# Reading the interface between a minibinder and CheY

The surface covered by this binder is a patch of CheY where two helices flank a β-strand, with a largely hydrophobic middle and charged side chains on either side. The target, from Gammaproteobacteria, is a chemotaxis-family response regulator of a two-component system, and the binder is a helical miniprotein of 89 residues. Every structure and every effect on binding described here was computed, not measured.

Target sequence: MKNALIIDDNAVIREVLRQILMTMDFTRIIDAPNGRLGLQHAIYDQVDVVFLDLELPDIHGISLLSQLKEACTAPVVVITSHSTRENLQQAIQAGAAGFITKPFFGQKIADVLQKLRKRTTNVA

Starting binder sequence: SSAAEYNAAADRLLNFLMEYGPADIFLVERIIKKFERIIEAAENGEATEEMLEAIRSVLEIINEKEADPSISAEDSIQSITDIIDEALN

Predicted structure:
Amino acid sequence: MKNALIIDDNAVIREVLRQILMTMDFTRIIDAPNGRLGLQHAIYDQVDVVFLDLELPDIHGISLLSQLKEACTAPVVVITSHSTRENLQQAIQAGAAGFITKPFFGQKIADVLQKLRKRTTNVA
Amino acid sequence: SSAAEYNAAADRLLNFLMEYGPADIFLVERIIKKFERIIEAAENGEATEEMLEAIRSVLEIINEKEADPSISAEDSIQSITDIIDEALN
Repeated sequence: MKNALIIDDNAVIREVLRQILMTMDFTRIIDAPNGRLGLQHAIYDQVDVVFLDLELPDIHGISLLSQLKEACTAPVVVITSHSTRENLQQAIQAGAAGFITKPFFGQKIADVLQKLRKRTTNVA
Repeated sequence: SSAAEYNAAADRLLNFLMEYGPADIFLVERIIKKFERIIEAAENGEATEEMLEAIRSVLEIINEKEADPSISAEDSIQSITDIIDEALN
């Protein structure tokens, strides 16, 4: 995994996640402050993983998750302030590959990425 | 009242799994769904004594882990999983 897409309208959260990912051998990190720009990047750029906030200004987050799964093959990791049982169930049904509660730490991101890599390495 | 308490227990477990649990969200969902079956039985007055004890034991394990950082999160989650599975068996 070398290319990450971050979809979150909070610039502080995007910067924190960017700093964490830079320690984990990502060479390109794409920021999207809203769902529309996030979807454009998922379609037109090479993306190996998407980090998606469910609370976006323009698109319902679960709906965007479904659209991202149609637009690219990258696993989508949900990062949210609202880890409810309903949100977890809806995210999984829409095809989420990970689910992280804010605030998050580097180790939690690393653990999720390692889990995603194990799923793909058994094929490759 | 008691419905609120049982739903609070399910939320307590989810929060615990989000902070300490495995990165595998399918495993997290499976644990939560099993615990919700126990909670639903308790809400409906259909829970066995083993199910009611499982609710208490899960909450106790969570409290013990949160009070003592030296306790293994993996061991706590394995114990929770085993308790839930035994109660549903």

In the starting model, binder residues N7, A10, D11 and L14 on helix 1, with I32 and E36 on helix 2, surrounded target R85. Binder M18, I25, F26 and E29 covered the region around target I92 and F99, and binder K33 hydrogen-bonded to target Q89. From the loop between the two helices, A23 touched target D111 and V112, while D24 paired with target K115.

In each round, a script made substitutions in the current lead, meaning the best binder design up to that point.

## Round 1: N7E and D24Y

Together, N7E and D24Y were predicted to impair binding severely. N7 had hydrogen-bonded to target R85, and D24 had formed a salt bridge with target K115. The variant could not be placed reliably on the target, so its contacts are unknown. Tyrosine lacks the charge needed for a salt bridge, which may explain the result, but neither substitution was tested alone.

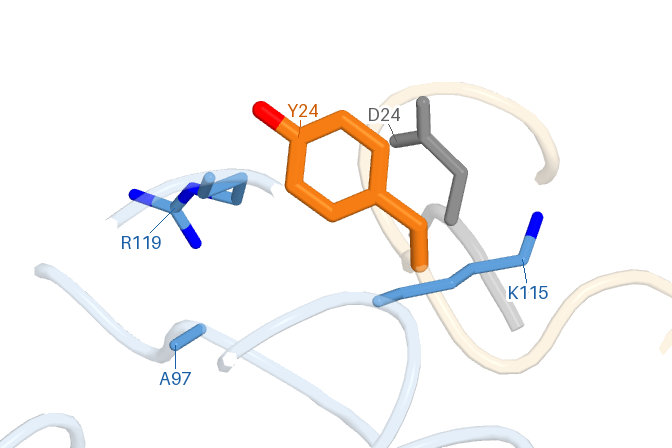
D24Y near target A97, K115 and R119, with the old side chain in gray, the new one in orange and target residues in blue. Only one of the repeated predictions is pictured each time, with dashes for its possible hydrogen bonds; only those that persist from model to model count as bonds in the text.

## Round 2: L14P

L14P gave a far poorer predicted binder. The leucine had rested against target T84 and R85, and with proline no dependable binding arrangement emerged. Proline offers less hydrophobic surface and cannot donate a backbone hydrogen bond, so it probably both removed packing and distorted helix 1.

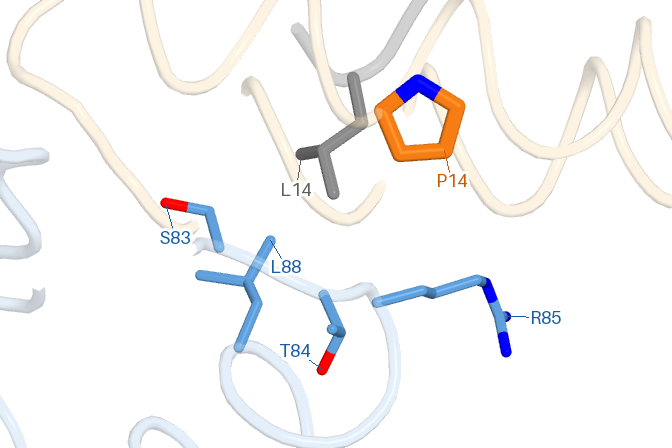
L14P beside target S83, T84, R85 and L88.

## Round 3: V58I

V58I was predicted to be neutral and was not kept. Neither side chain at this helix 3 position made lasting contact with the target, and the extra carbon was apparently tolerated.

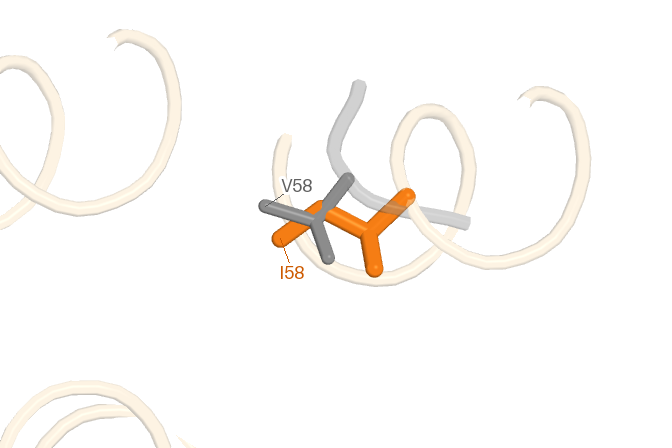
V58I, with no target residue near enough to be drawn.

## Round 4: D75E

D75E was about level with the current lead by the score, so the lead stayed. This helix 4 position did not engage the target before or after, and the substitution lengthened the side chain without changing its charge.

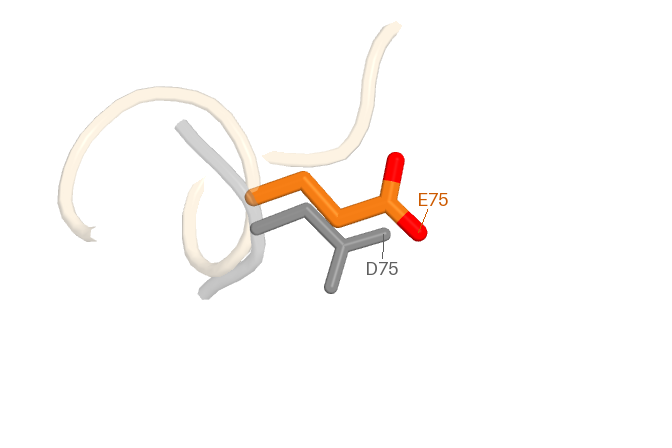
D75E, with no target residue close enough to appear.

## Round 5: E29K and K33E

The charge swap of E29K and K33E was predicted to be strongly deleterious. On helix 2, E29 had lain against target I92 and K33 had hydrogen-bonded to target Q89. Afterwards, the position of the binder was uncertain. Net charge was unchanged, which suggests that the placement of these side chains mattered, although their effects cannot be separated.

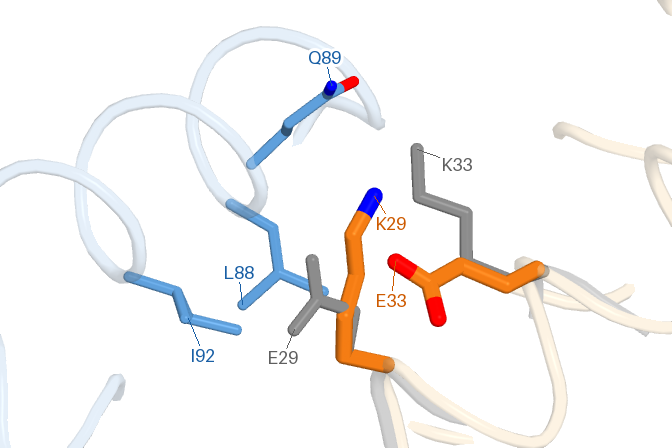
E29K and K33E with target L88, Q89 and I92.

## Round 6: I25F and E36D

The design with I25F and E36D was inferior by the score. I25, early in helix 2, had contacted target I92, A97, G98 and F99. Phenylalanine kept these and also reached target L88 and A96, while D36 preserved the salt bridge to target R85. Wider contact therefore did not ensure a better design. The ring may have fitted awkwardly, or the shorter acid may have paired less well, but the contacts do not settle it.

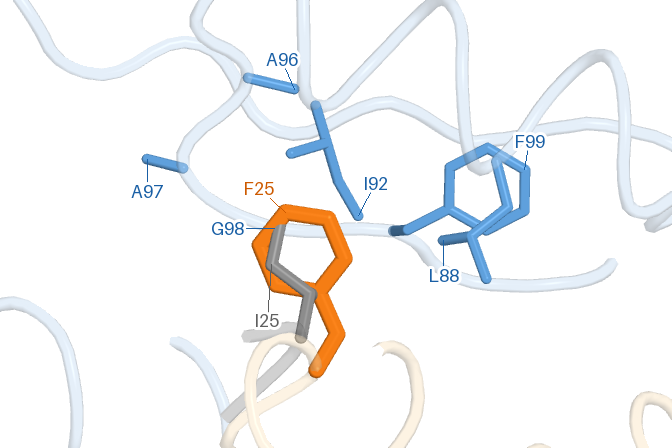
I25F among target L88, I92, A96, A97, G98 and F99.

## Round 7: L17E and I25M

Combining L17E with I25M was predicted to impair binding. L17 on helix 1 had no persistent target partner, and glutamate only grazed target K108. Methionine retained the contacts of I25 and added target A96. Replacing leucine with a charge may have disturbed the binder's own packing, and flexible methionine may cost more to hold in place. Either could be responsible.

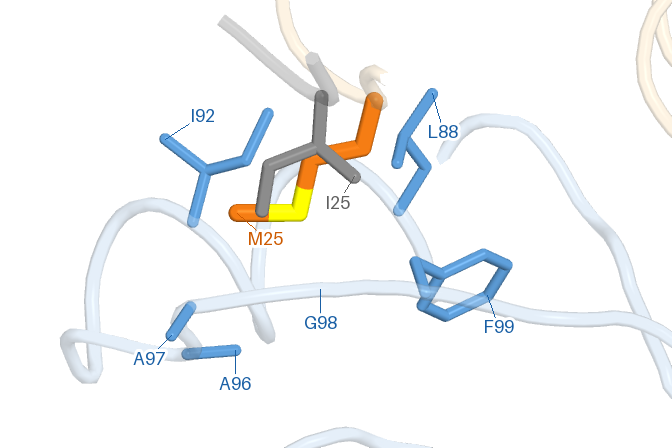
I25M with target L88, I92 and A96 through F99.

## Round 8: D24Y and I25L

D24Y with I25L produced a much poorer predicted binder. No trustworthy complex was obtained to show what replaced the salt bridge to target K115 or the packing near target I92. Both designs containing D24Y fared very badly, which casts suspicion on losing the aspartate, though each carried a second substitution.

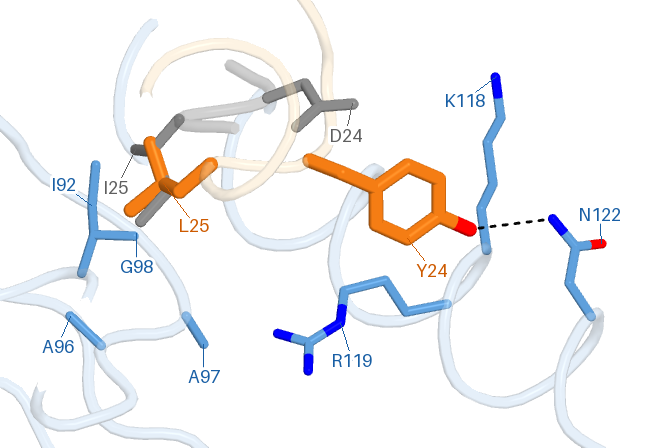
I25L and D24Y near target I92, A96, A97, G98, K118, R119 and N122.

## Round 9: K33I

K33I was predicted to be deleterious. Lysine had donated a hydrogen bond to target Q89, whereas isoleucine made no sustained contact. A shorter, nonpolar side chain cannot make that bond, so this single substitution suggests that the polar contact was useful.

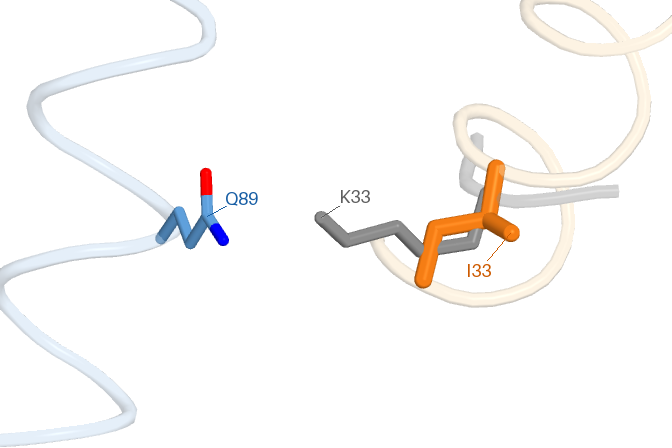
K33I opposite target Q89.

## Round 10: A10Q

With A10Q, the design was inferior to the current lead by the score. Glutamine touched target R85 as alanine had, but binder E36 lost both its packing and its salt bridge with that arginine. The larger side chain probably disrupted the arrangement around it, showing how a substitution can keep its own contact while costing a neighbour's.

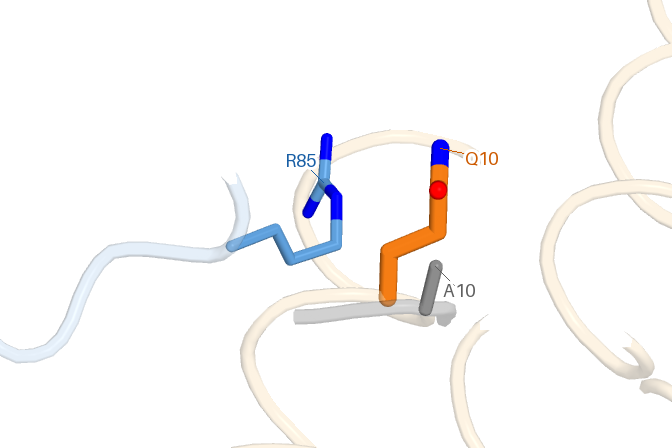
A10Q next to target R85.

## Round 11: A10V

A10V was predicted to impair binding greatly. Alanine had fitted against target R85, but the valine variant had no reliable docked position. Valine is smaller than glutamine yet did more harm, so size alone is not the explanation. Its branching next to the backbone may be hard to accommodate in a tight space, and it favors helices less than alanine does.

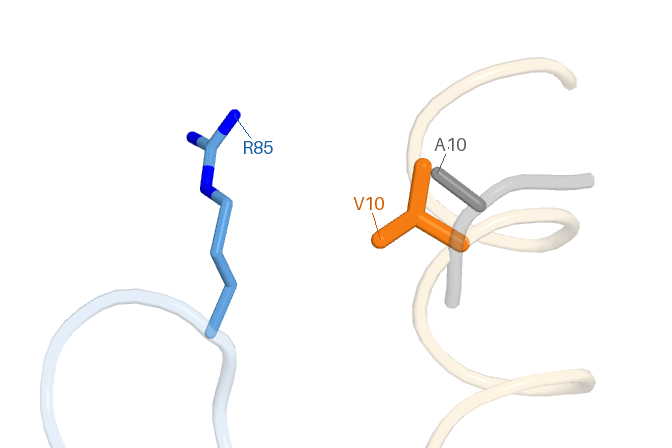
A10V next to target R85.

## Round 12: F35M

F35M was predicted to improve binding, and this design became the current lead. Neither residue at this helix 2 position held a contact with the target, but a backbone hydrogen bond appeared between binder G21 and target K108. Methionine may have altered the binder's internal packing enough to shift that stretch of backbone.

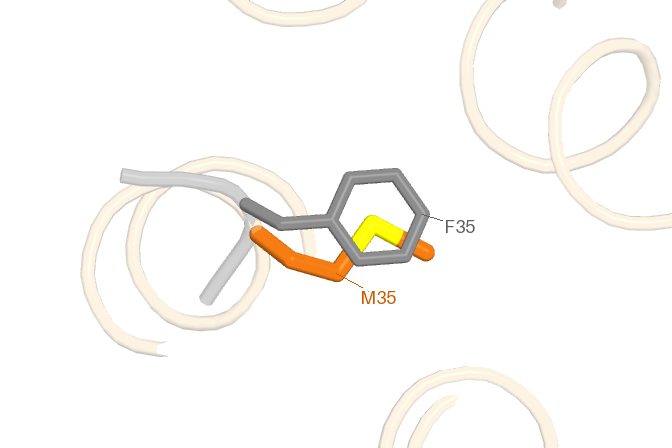
F35M, with no target residue within drawing distance.

## Round 13: E29Y and I39V

Adding E29Y and I39V gave a better predicted binder, and both were carried forward with F35M. Where glutamate had touched only target I92, tyrosine lay across target L88, Q89 and I92. Binder I25 exchanged target A97 for target L88, and binder K33 regained the hydrogen bond to target Q89 seen in the starting model.

Position 39, also on helix 2, had no stable target contact in either form. An aromatic ring covering a partly hydrophobic helix face is thus the more obvious explanation, but a contribution from I39V cannot be excluded.

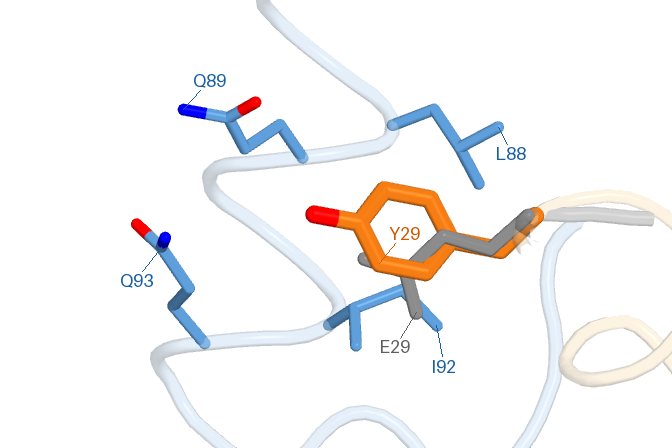
E29Y with target L88, Q89, I92 and Q93.

## Round 14: R56N

R56N was predicted to be neutral, leaving the current lead in place. Neither arginine nor asparagine engaged the target from helix 3, which fits the lack of effect from removing this charge.

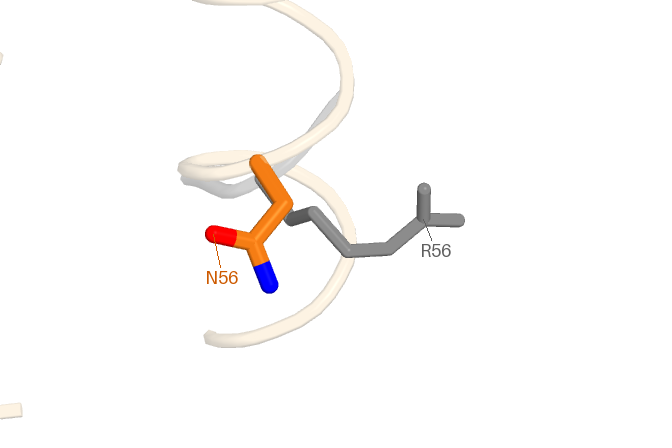
R56N, with no target residue near enough to show.

## Round 15: A23L

A23L was far inferior by the score. The loop alanine had sat against target D111 and V112, whereas leucine touched target K108 and D111. Binder M18 gained a backbone hydrogen bond to target K108 but lost its contact with target T101. The bulkier residue probably kept the loop from seating closely, and the new hydrogen bond did not compensate.

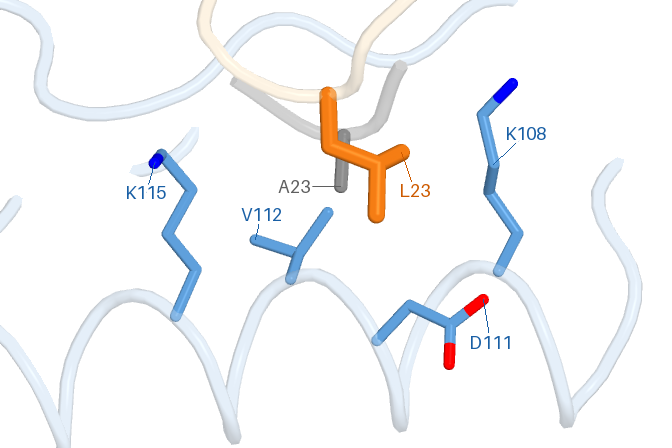
A23L with target K108, D111, V112 and K115.

## Round 16: Y29T

Y29T was predicted to be highly deleterious. Tyrosine had covered target L88, Q89 and I92, but threonine merely brushed the leucine and isoleucine, and binder K33 lost its hydrogen bond to target Q89. Because V39 remained, this result supports a role for the tyrosine itself, probably through its reach and broad surface.

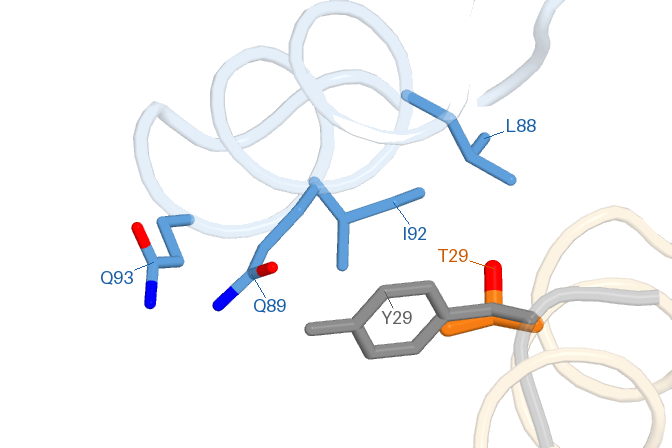
Y29T with target L88, Q89, I92 and Q93.

## The final design

The best design came from round 13 and carried F35M, E29Y and I39V. It was far superior to the starting design by the score, and its interface was predicted with confidence.

Final binder sequence: SSAAEYNAAADRLLNFLMEYGPADIFLVYRIIKKMERIVEAAENGEATEEMLEAIRSVLEIINEKEADPSISAEDSIQSITDIIDEALN

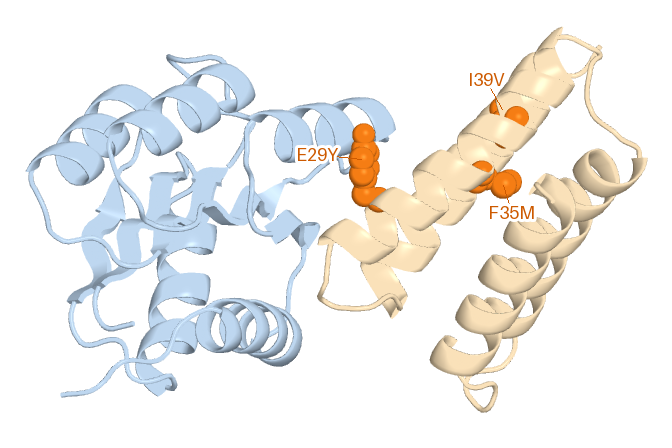
The whole final complex, with the target in pale blue, the binder in pale orange and side chains that differ from the start as orange spheres.

## What this target wants from a binder

The predictions favor a close enclosure of target R85, with acidic D11 and E36 supplying salt bridges, N7 hydrogen bonding, and A10, L14 and I32 providing nonpolar packing. Alanine was preferred to glutamine or valine at binder position 10, and proline at 14 was strongly disfavored.

Over target L88, I92 and the strand around target F99, they favor hydrophobic cover from binder M18, I25, F26 and Y29. Position 29 appears to suit a broad aromatic ring, with K33 nearby to donate a hydrogen bond to target Q89. No design replacing I25 improved on the lead, although each had another substitution. Away from direct contact, methionine was preferred to phenylalanine at binder position 35.

In the binder's loop, the predictions favor a small residue at 23 against target D111 and V112, and probably an acid at 24 for target K115. Overall, they argue against adding bulk at the contacting alanines, removing the polar partners of target Q89 and K115, or trading the ring at 29 for a short side chain.